Scientist: The site on our target, a DUF7768 domain-containing protein from Bacillota, sets charged helical residues beside hydrophobic ones. How can an antibody cover the oily surface while compensating the charges it takes out of water?

The target is: MKLVYVCSPYKGDVEYNTSKAQGYCRFVCNQGDLPFAPHLHNTQFLDDSVKEEREDGKFLGLQMLSRSDELWAFGGKISEGMMTEIDAAKGLGIPIMFYSDRCERRGE

The starting Fv is: VH: QVQLQESGPGLVKPSQTLSLTCSFSGFSLSRSGVPMGWIRQPSGKGLEWLAHISSDGDTYYNPSLKSRLTISKDTSKNQVSLKITSVTAADTAVYFCARPLRFSKAFASWGQGTLVTVSS VL: DIQMTQSTSSLSASVGDRVTITCRASQSVGKNLNWYQQKPGKAVKLLIYWPLVRASGVPSRFSGSGSGTDYTLTISSLQQEDFATYFCQQNQSAPLTFGQGTKLEIK

Backbone model:
Amino acid sequence: MKLVYVCSPYKGDVEYNTSKAQGYCRFVCNQGDLPFAPHLHNTQFLDDSVKEEREDGKFLGLQMLSRSDELWAFGGKISEGMMTEIDAAKGLGIPIMFYSDRCERRGE
Amino acid sequence: QVQLQESGPGLVKPSQTLSLTCSFSGFSLSRSGVPMGWIRQPSGKGLEWLAHISSDGDTYYNPSLKSRLTISKDTSKNQVSLKITSVTAADTAVYFCARPLRFSKAFASWGQGTLVTVSS
Amino acid sequence: DIQMTQSTSSLSASVGDRVTITCRASQSVGKNLNWYQQKPGKAVKLLIYWPLVRASGVPSRFSGSGSGTDYTLTISSLQQEDFATYFCQQNQSAPLTFGQGTKLEIK
């Protein structure tokens, strides 16, 4: 069982992006792995619309990433927040897996 | 968006006390509980951290200036103040207030700065 | 006290250039290293913290690297608006300290 950091968009259409992240976490569960989606967690107690709390949330997510086995990036477009997480995973030597928004494995 | 604004005297005579105030808008201290700090920059020189005050009221001072500095806050007015006693020409600088993030402690928000000149 | 040294006080570069600004700490600051941008008449701007994390709204051409005592800020393709002074800063221990700054000028 792997701890999988779920990397997906949040900012913009928050309701849609939250729904997609829930689906991505279910996909990770269906692989027999443990998902963590930072914006499903941190937004319960931090307000992402407040710039400083958005930065705090990013930092907390990166602490969880540092403890994760892999980062799985979902969706075709890499948002600003996703790029931050992907760059951090590279610096930590954490494997990065790319998936489409339909949870299909990508080569990049 | 958080906006910070420094307010100061502009000109202060040597040996007097320099008083600075930082006012906040667009964000409430009571909601965030975020600490606040003061940093200065003499003309053409680097940045020097002076002091900060935590959300619970604990104060921290640069040891090189500690005996002359007092930082305080007024949460009801969304203000933080700094006093520097016994000023000299070496205290001539642009003074900034800045807010650190909760966890990383990086200074994410800065005021525009206010110039204070110490001149006899 | 932890001294932060930016060995280059001034750099000349052209739009489109790749620019690297270095910062050295007198002792380890781990991941407690931040980068700021300062332009005349403007508020200081946080660029990078936790030496790799790009602050929200900062363009992707800015990146940070390093650990321990040696850190770099890289601008991959310099733009007109990037001409400014850049400071590193440590928050590992009080007193919080800044590098002397590196002024990036148009060539």

Colleague: We can compare variants with a template, the best design so far. All structures and binding effects here come from computation, not experiment. Numbering is sequential along each chain; antibody residues are marked VH or VL.

Scientist: What about histidine in place of VH Leu101 and tryptophan in place of VH Arg102, in CDR-H3?

Colleague: That variant is predicted to bind far worse. In the template, the leucine rests against target Glu52 and Glu55, while the arginine pairs with target Glu53 and Asp56. Lost charge pairing may matter, but the variant has no reliable pose.

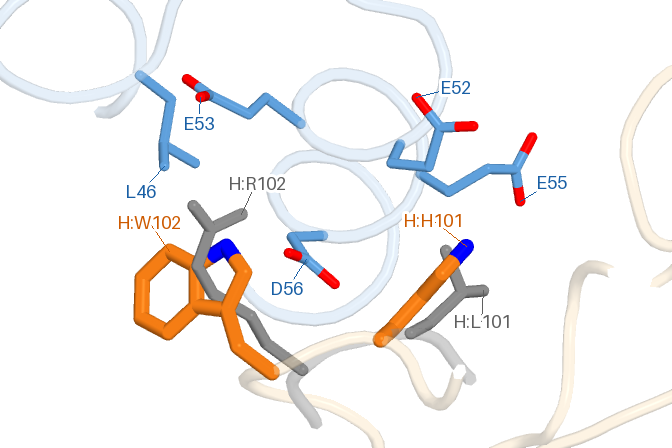
VH His101 and Trp102 (orange) replace the old side chains (gray) near target Glu52, Glu53, Glu55 and Asp56 (blue). In every panel, a dashed line is a polar contact in that particular model; some don't hold up in repeat predictions, and the text doesn't count them.

Scientist: Aspartate in place of VH Ser104 in CDR-H3, with valine in place of framework VL Tyr49?

Colleague: Predicted affinity decreases sharply. The serine touches target Phe59, and the tyrosine hydrogen-bonds to target Glu55. The new arrangement is uncertain, but valine cannot make that bond, and aspartate probably suits an aromatic neighbor poorly.

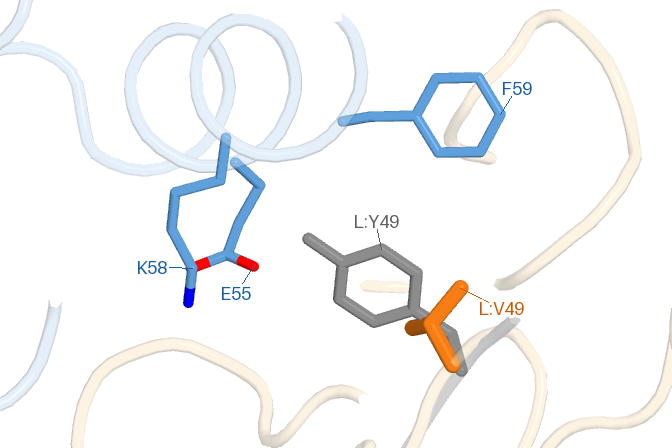
VL Val49, overlaid on the template's pose, with target Glu55, Lys58 and Phe59.

Scientist: Leucine in place of VH Phe103 and arginine in place of VH Ser104?

Colleague: This CDR-H3 pair is computed to be strongly unfavorable. The phenylalanine lies against target Asp56, Phe59 and Leu60. Leucine may cover less and arginine may crowd, though no dependable pose shows this.

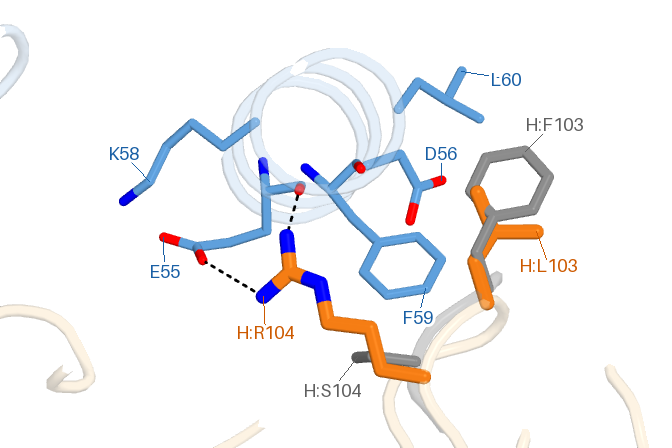
VH Leu103 and Arg104 with target Asp56, Phe59 and Leu60.

Scientist: Arginine in place of VH Pro35 in CDR-H1, with glycine in place of VH Leu101?

Colleague: They are predicted to impair binding. The proline has no consistent target contact, while glycine removes the leucine's packing surface. Both mutations could loosen their loops, but the variant's placement is unresolved.

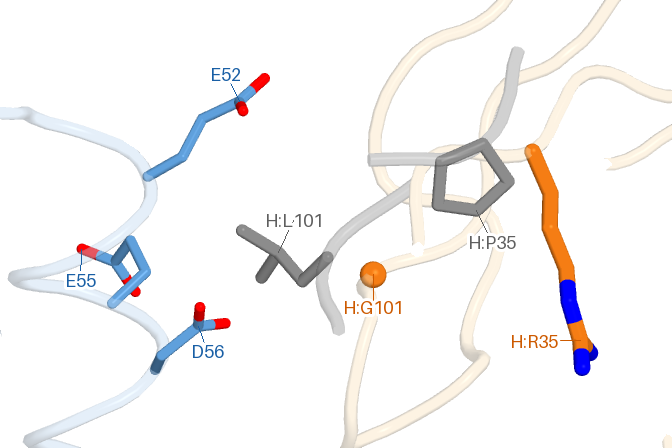
VH Arg35 and Gly101 with target Glu52, Glu55 and Asp56.

Scientist: Lysine in place of VH Arg102, and tryptophan in place of VL Ser56 in CDR-L2?

Colleague: Predicted affinity decreases. The serine hydrogen-bonds to target Arg54, Glu55 and Lys58, where tryptophan may fit badly. Lysine keeps arginine's charge but lacks its forked head. Without a trustworthy pose, either explanation is tentative.

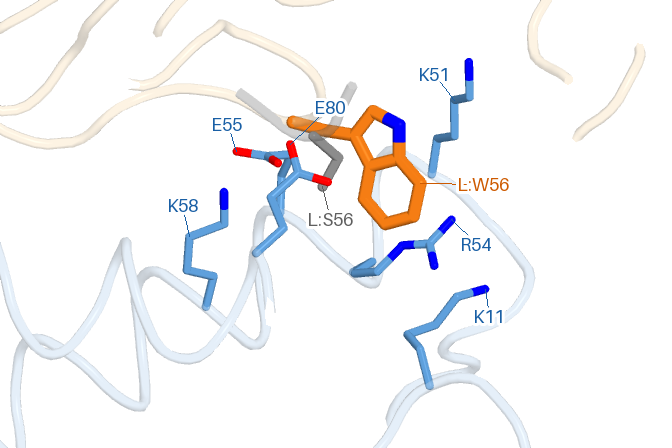
VL Trp56 with target Arg54, Glu55 and Lys58.

Scientist: Arginine in place of VH Phe103, and threonine in place of VL Trp50 in CDR-L2?

Colleague: This is predicted to diminish binding greatly. Both original rings meet target Phe59, so the pair plausibly strips away its hydrophobic cover. The new contacts cannot be assigned.

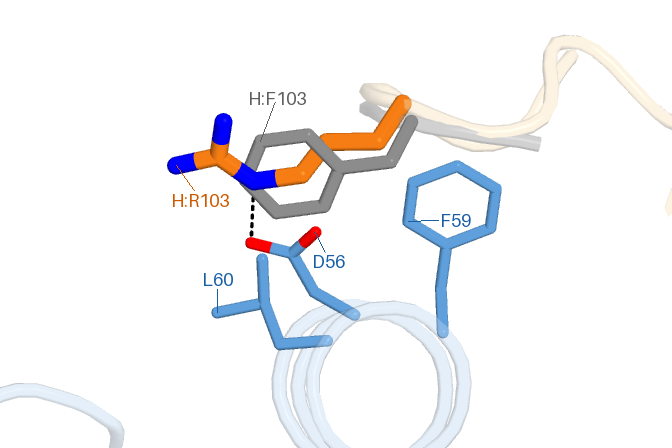
VH Arg103 with target Asp56, Phe59 and Leu60.

Scientist: And arginine in place of both VH Phe103 and VH Ser109, within CDR-H3?

Colleague: It too is predicted to bind far worse. The ring goes, as does the serine that hydrogen-bonds to target Glu52. The pose is uncertain, but added positive charge apparently cannot compensate, even near acids.

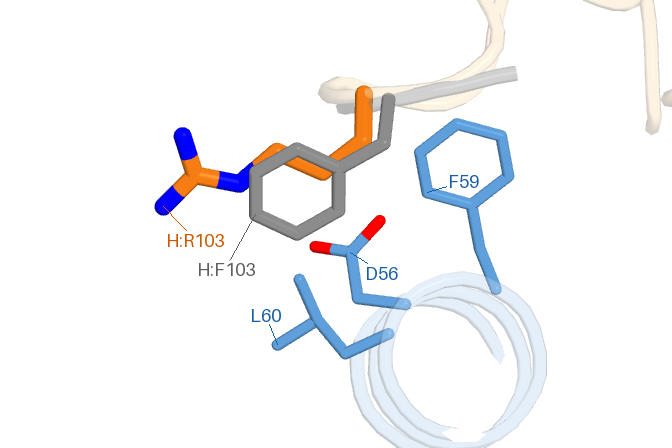
This variant's VH Arg103 with target Asp56, Phe59 and Leu60.

Scientist: In CDR-L2, arginine in place of VL Pro51 and alanine in place of VL Val53?

Colleague: The pair is predicted to improve binding and enters the template. Arginine only grazes target Gly91, and alanine touches target Leu62 less than valine does. However, VL Lys31, Tyr49 and Trp50 gain packing on target Leu92, Phe59 and Leu62, respectively, while some packing on target Glu55 and Asp56 is lost. Perhaps VL settles better onto the hydrophobic surface.

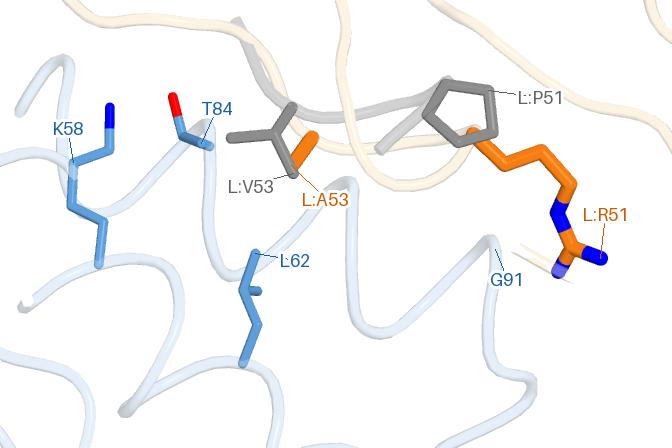
VL Arg51 and Ala53 with target Leu62 and Gly91.

Scientist: Aspartate in place of VH Ser109, and asparagine in place of VL Ser56?

Colleague: Predicted affinity increases, so both carry forward. Aspartate forms a salt bridge with target Lys51 but approaches the like-charged target Glu55. Asparagine keeps only the hydrogen bond to target Lys58, and VH Arg99 loses its bridge to target Glu52. These mixed changes don't readily explain the gain.

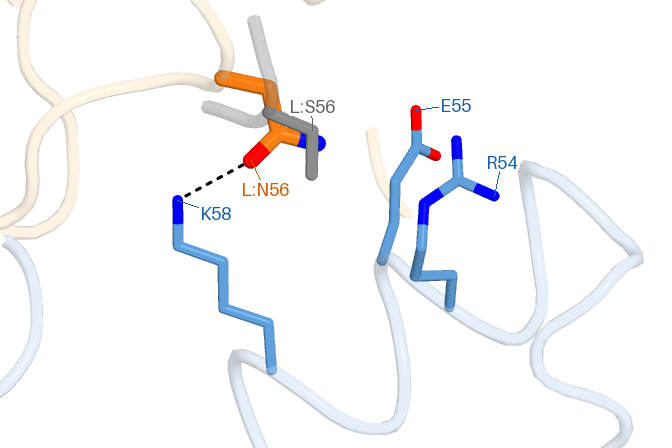
VL Asn56 with target Arg54, Glu55 and Lys58.

Scientist: Serine back in place of VH Asp109, with leucine in place of VL Ala55 in CDR-L2?

Colleague: This is predicted to boost binding and becomes the template. Leucine packs against target Glu55, whereas alanine merely brushes target Lys58. Serine gives up aspartate's bridge and its likely repulsion. VH Arg99 again pairs with target Glu52, and VL Tyr49 regains its hydrogen bond to target Glu55. Either mutation could be responsible.

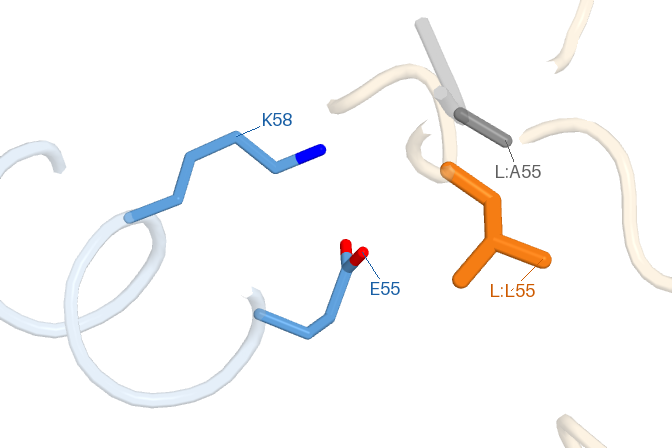
VL Leu55 with target Glu55 and Lys58.

Scientist: Valine in place of VH Phe27 in CDR-H1, and isoleucine in place of VH Arg99 in CDR-H3?

Colleague: That is computed to be unfavorable. The ring's glancing contact and the arginine's salt bridge, both with target Glu52, disappear, as does VH Arg31's bridge to target Glu53. Leaving those acids unpaired is probably costly.

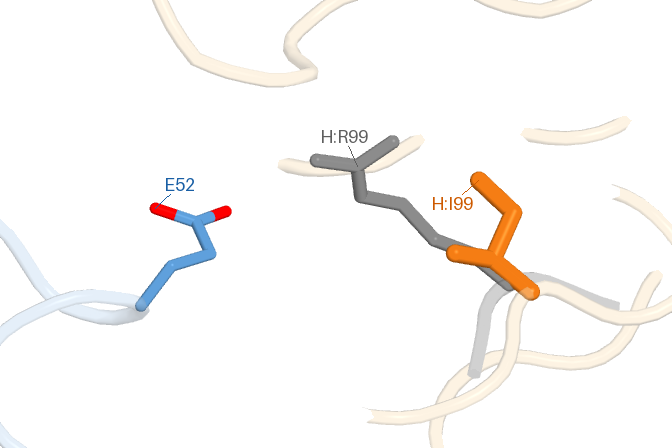
VH Ile99 with target Glu52.

Scientist: Histidine in place of VL Trp50 and aspartate in place of VL Asn56?

Colleague: Predicted affinity decreases steeply. Histidine still meets target Phe59 and hydrogen-bonds to target Gln63, but lacks tryptophan's reach to target Leu92. Aspartate pairs with target Arg54 yet sits near target Glu55. Reduced packing and repulsion may outweigh the new bonds.

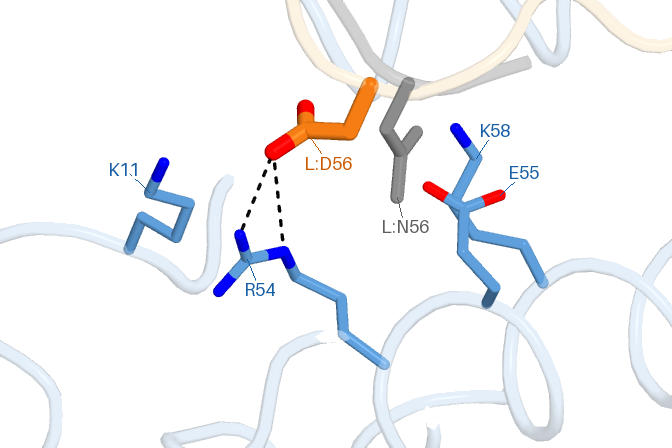
VL Asp56 with target Arg54, Glu55 and Lys58.

Scientist: Histidine in place of both VH Arg31, in CDR-H1, and VH Arg99?

Colleague: The variant is predicted to bind worse. Salt bridges to target Glu53 and Glu52 give way to a hydrogen bond from VH His99 to the latter. Mostly neutral histidine seems a poor substitute beside these acids.

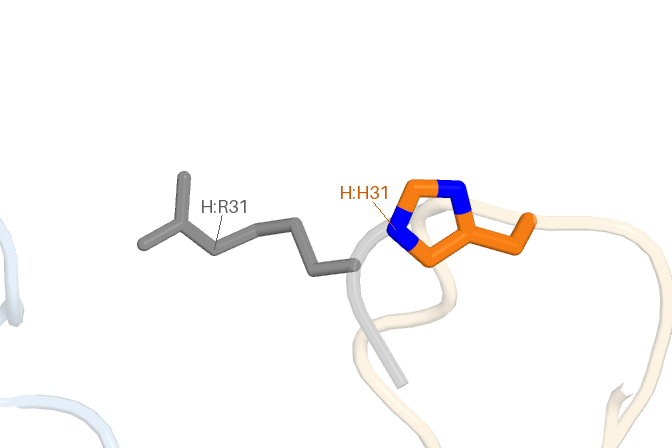
VH His31, with the template overlaid on the new pose and no target residue near enough to draw.

Scientist: Lysine in place of VH Arg31 and glycine in place of VH Arg102?

Colleague: Together they are predicted to impair binding severely. Lysine fails to keep the bridge to target Glu53. Glycine offers target Asp56 only a backbone hydrogen bond, instead of packing and charge pairing. Arginine's reach may matter alongside its charge.

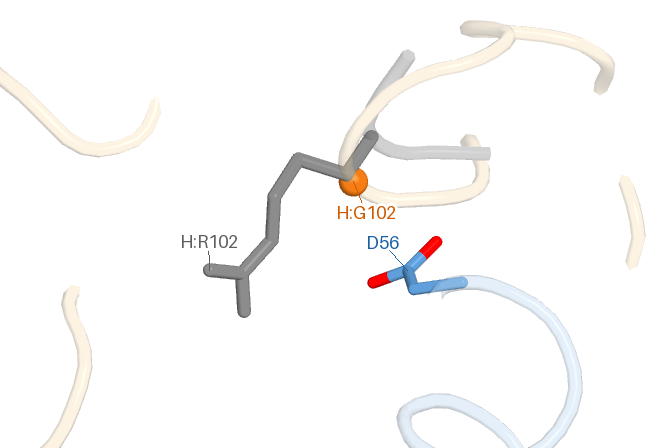
VH Gly102 with target Asp56.

Scientist: Glycine in place of VH Ser32 in CDR-H1, with tyrosine in place of VL Trp50?

Colleague: This is computed to be highly unfavorable. Glycine loses a faint contact with target Glu52. Tyrosine retains target Phe59 and Gln63, hydrogen-bonding to the latter, but misses target Leu92, and VL Asn56 loosens from target Glu55. The smaller ring may contribute, as may glycine's flexibility.

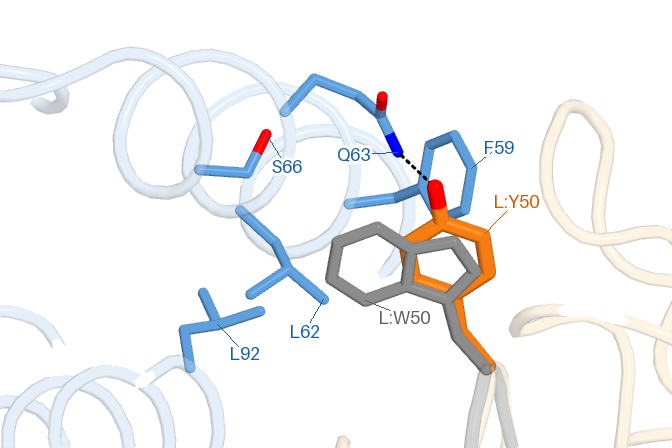
VL Tyr50 with target Phe59, Gln63 and Leu92.

Scientist: Which design ranks best overall?

Colleague: The template carrying VL Arg51, Ala53, Leu55 and Asn56. It is predicted to bind far better than the start, with moderate confidence in its modelled interface.

Its sequence is: VH: QVQLQESGPGLVKPSQTLSLTCSFSGFSLSRSGVPMGWIRQPSGKGLEWLAHISSDGDTYYNPSLKSRLTISKDTSKNQVSLKITSVTAADTAVYFCARPLRFSKAFASWGQGTLVTVSS VL: DIQMTQSTSSLSASVGDRVTITCRASQSVGKNLNWYQQKPGKAVKLLIYWRLARLNGVPSRFSGSGSGTDYTLTISSLQQEDFATYFCQQNQSAPLTFGQGTKLEIK

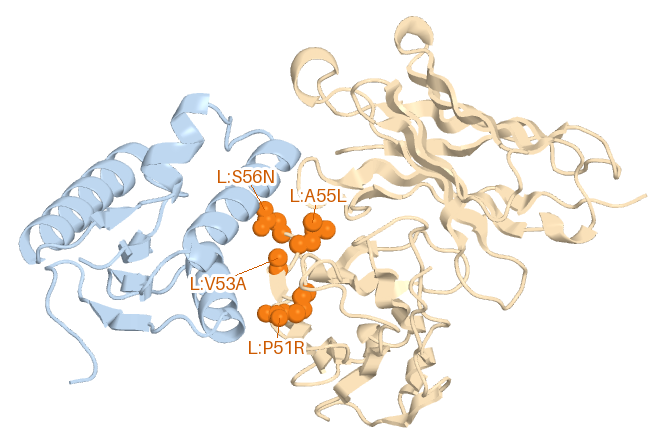
The final complex, with target pale blue, binder pale orange and side chains differing from the start as orange spheres.

Scientist: So what does this target want?

Colleague: The predictions favor arginines at VH 31, 99 and 102, facing target Glu53, Glu52 and Asp56, respectively. They favor aromatic cover around target Phe59 from VH Phe103, VL Tyr49 and VL Trp50, with a small serine at VH 104. In CDR-L2, they favor VL Arg51 with Ala53, plus hydrophobic VL Leu55 and neutral, polar VL Asn56 against target Glu55.

They disfavor shrinking those rings, replacing those arginines, charging VH 104, or putting bulk or negative charge at VL 56. Because every variant pairs two mutations, each single-position preference remains an inference.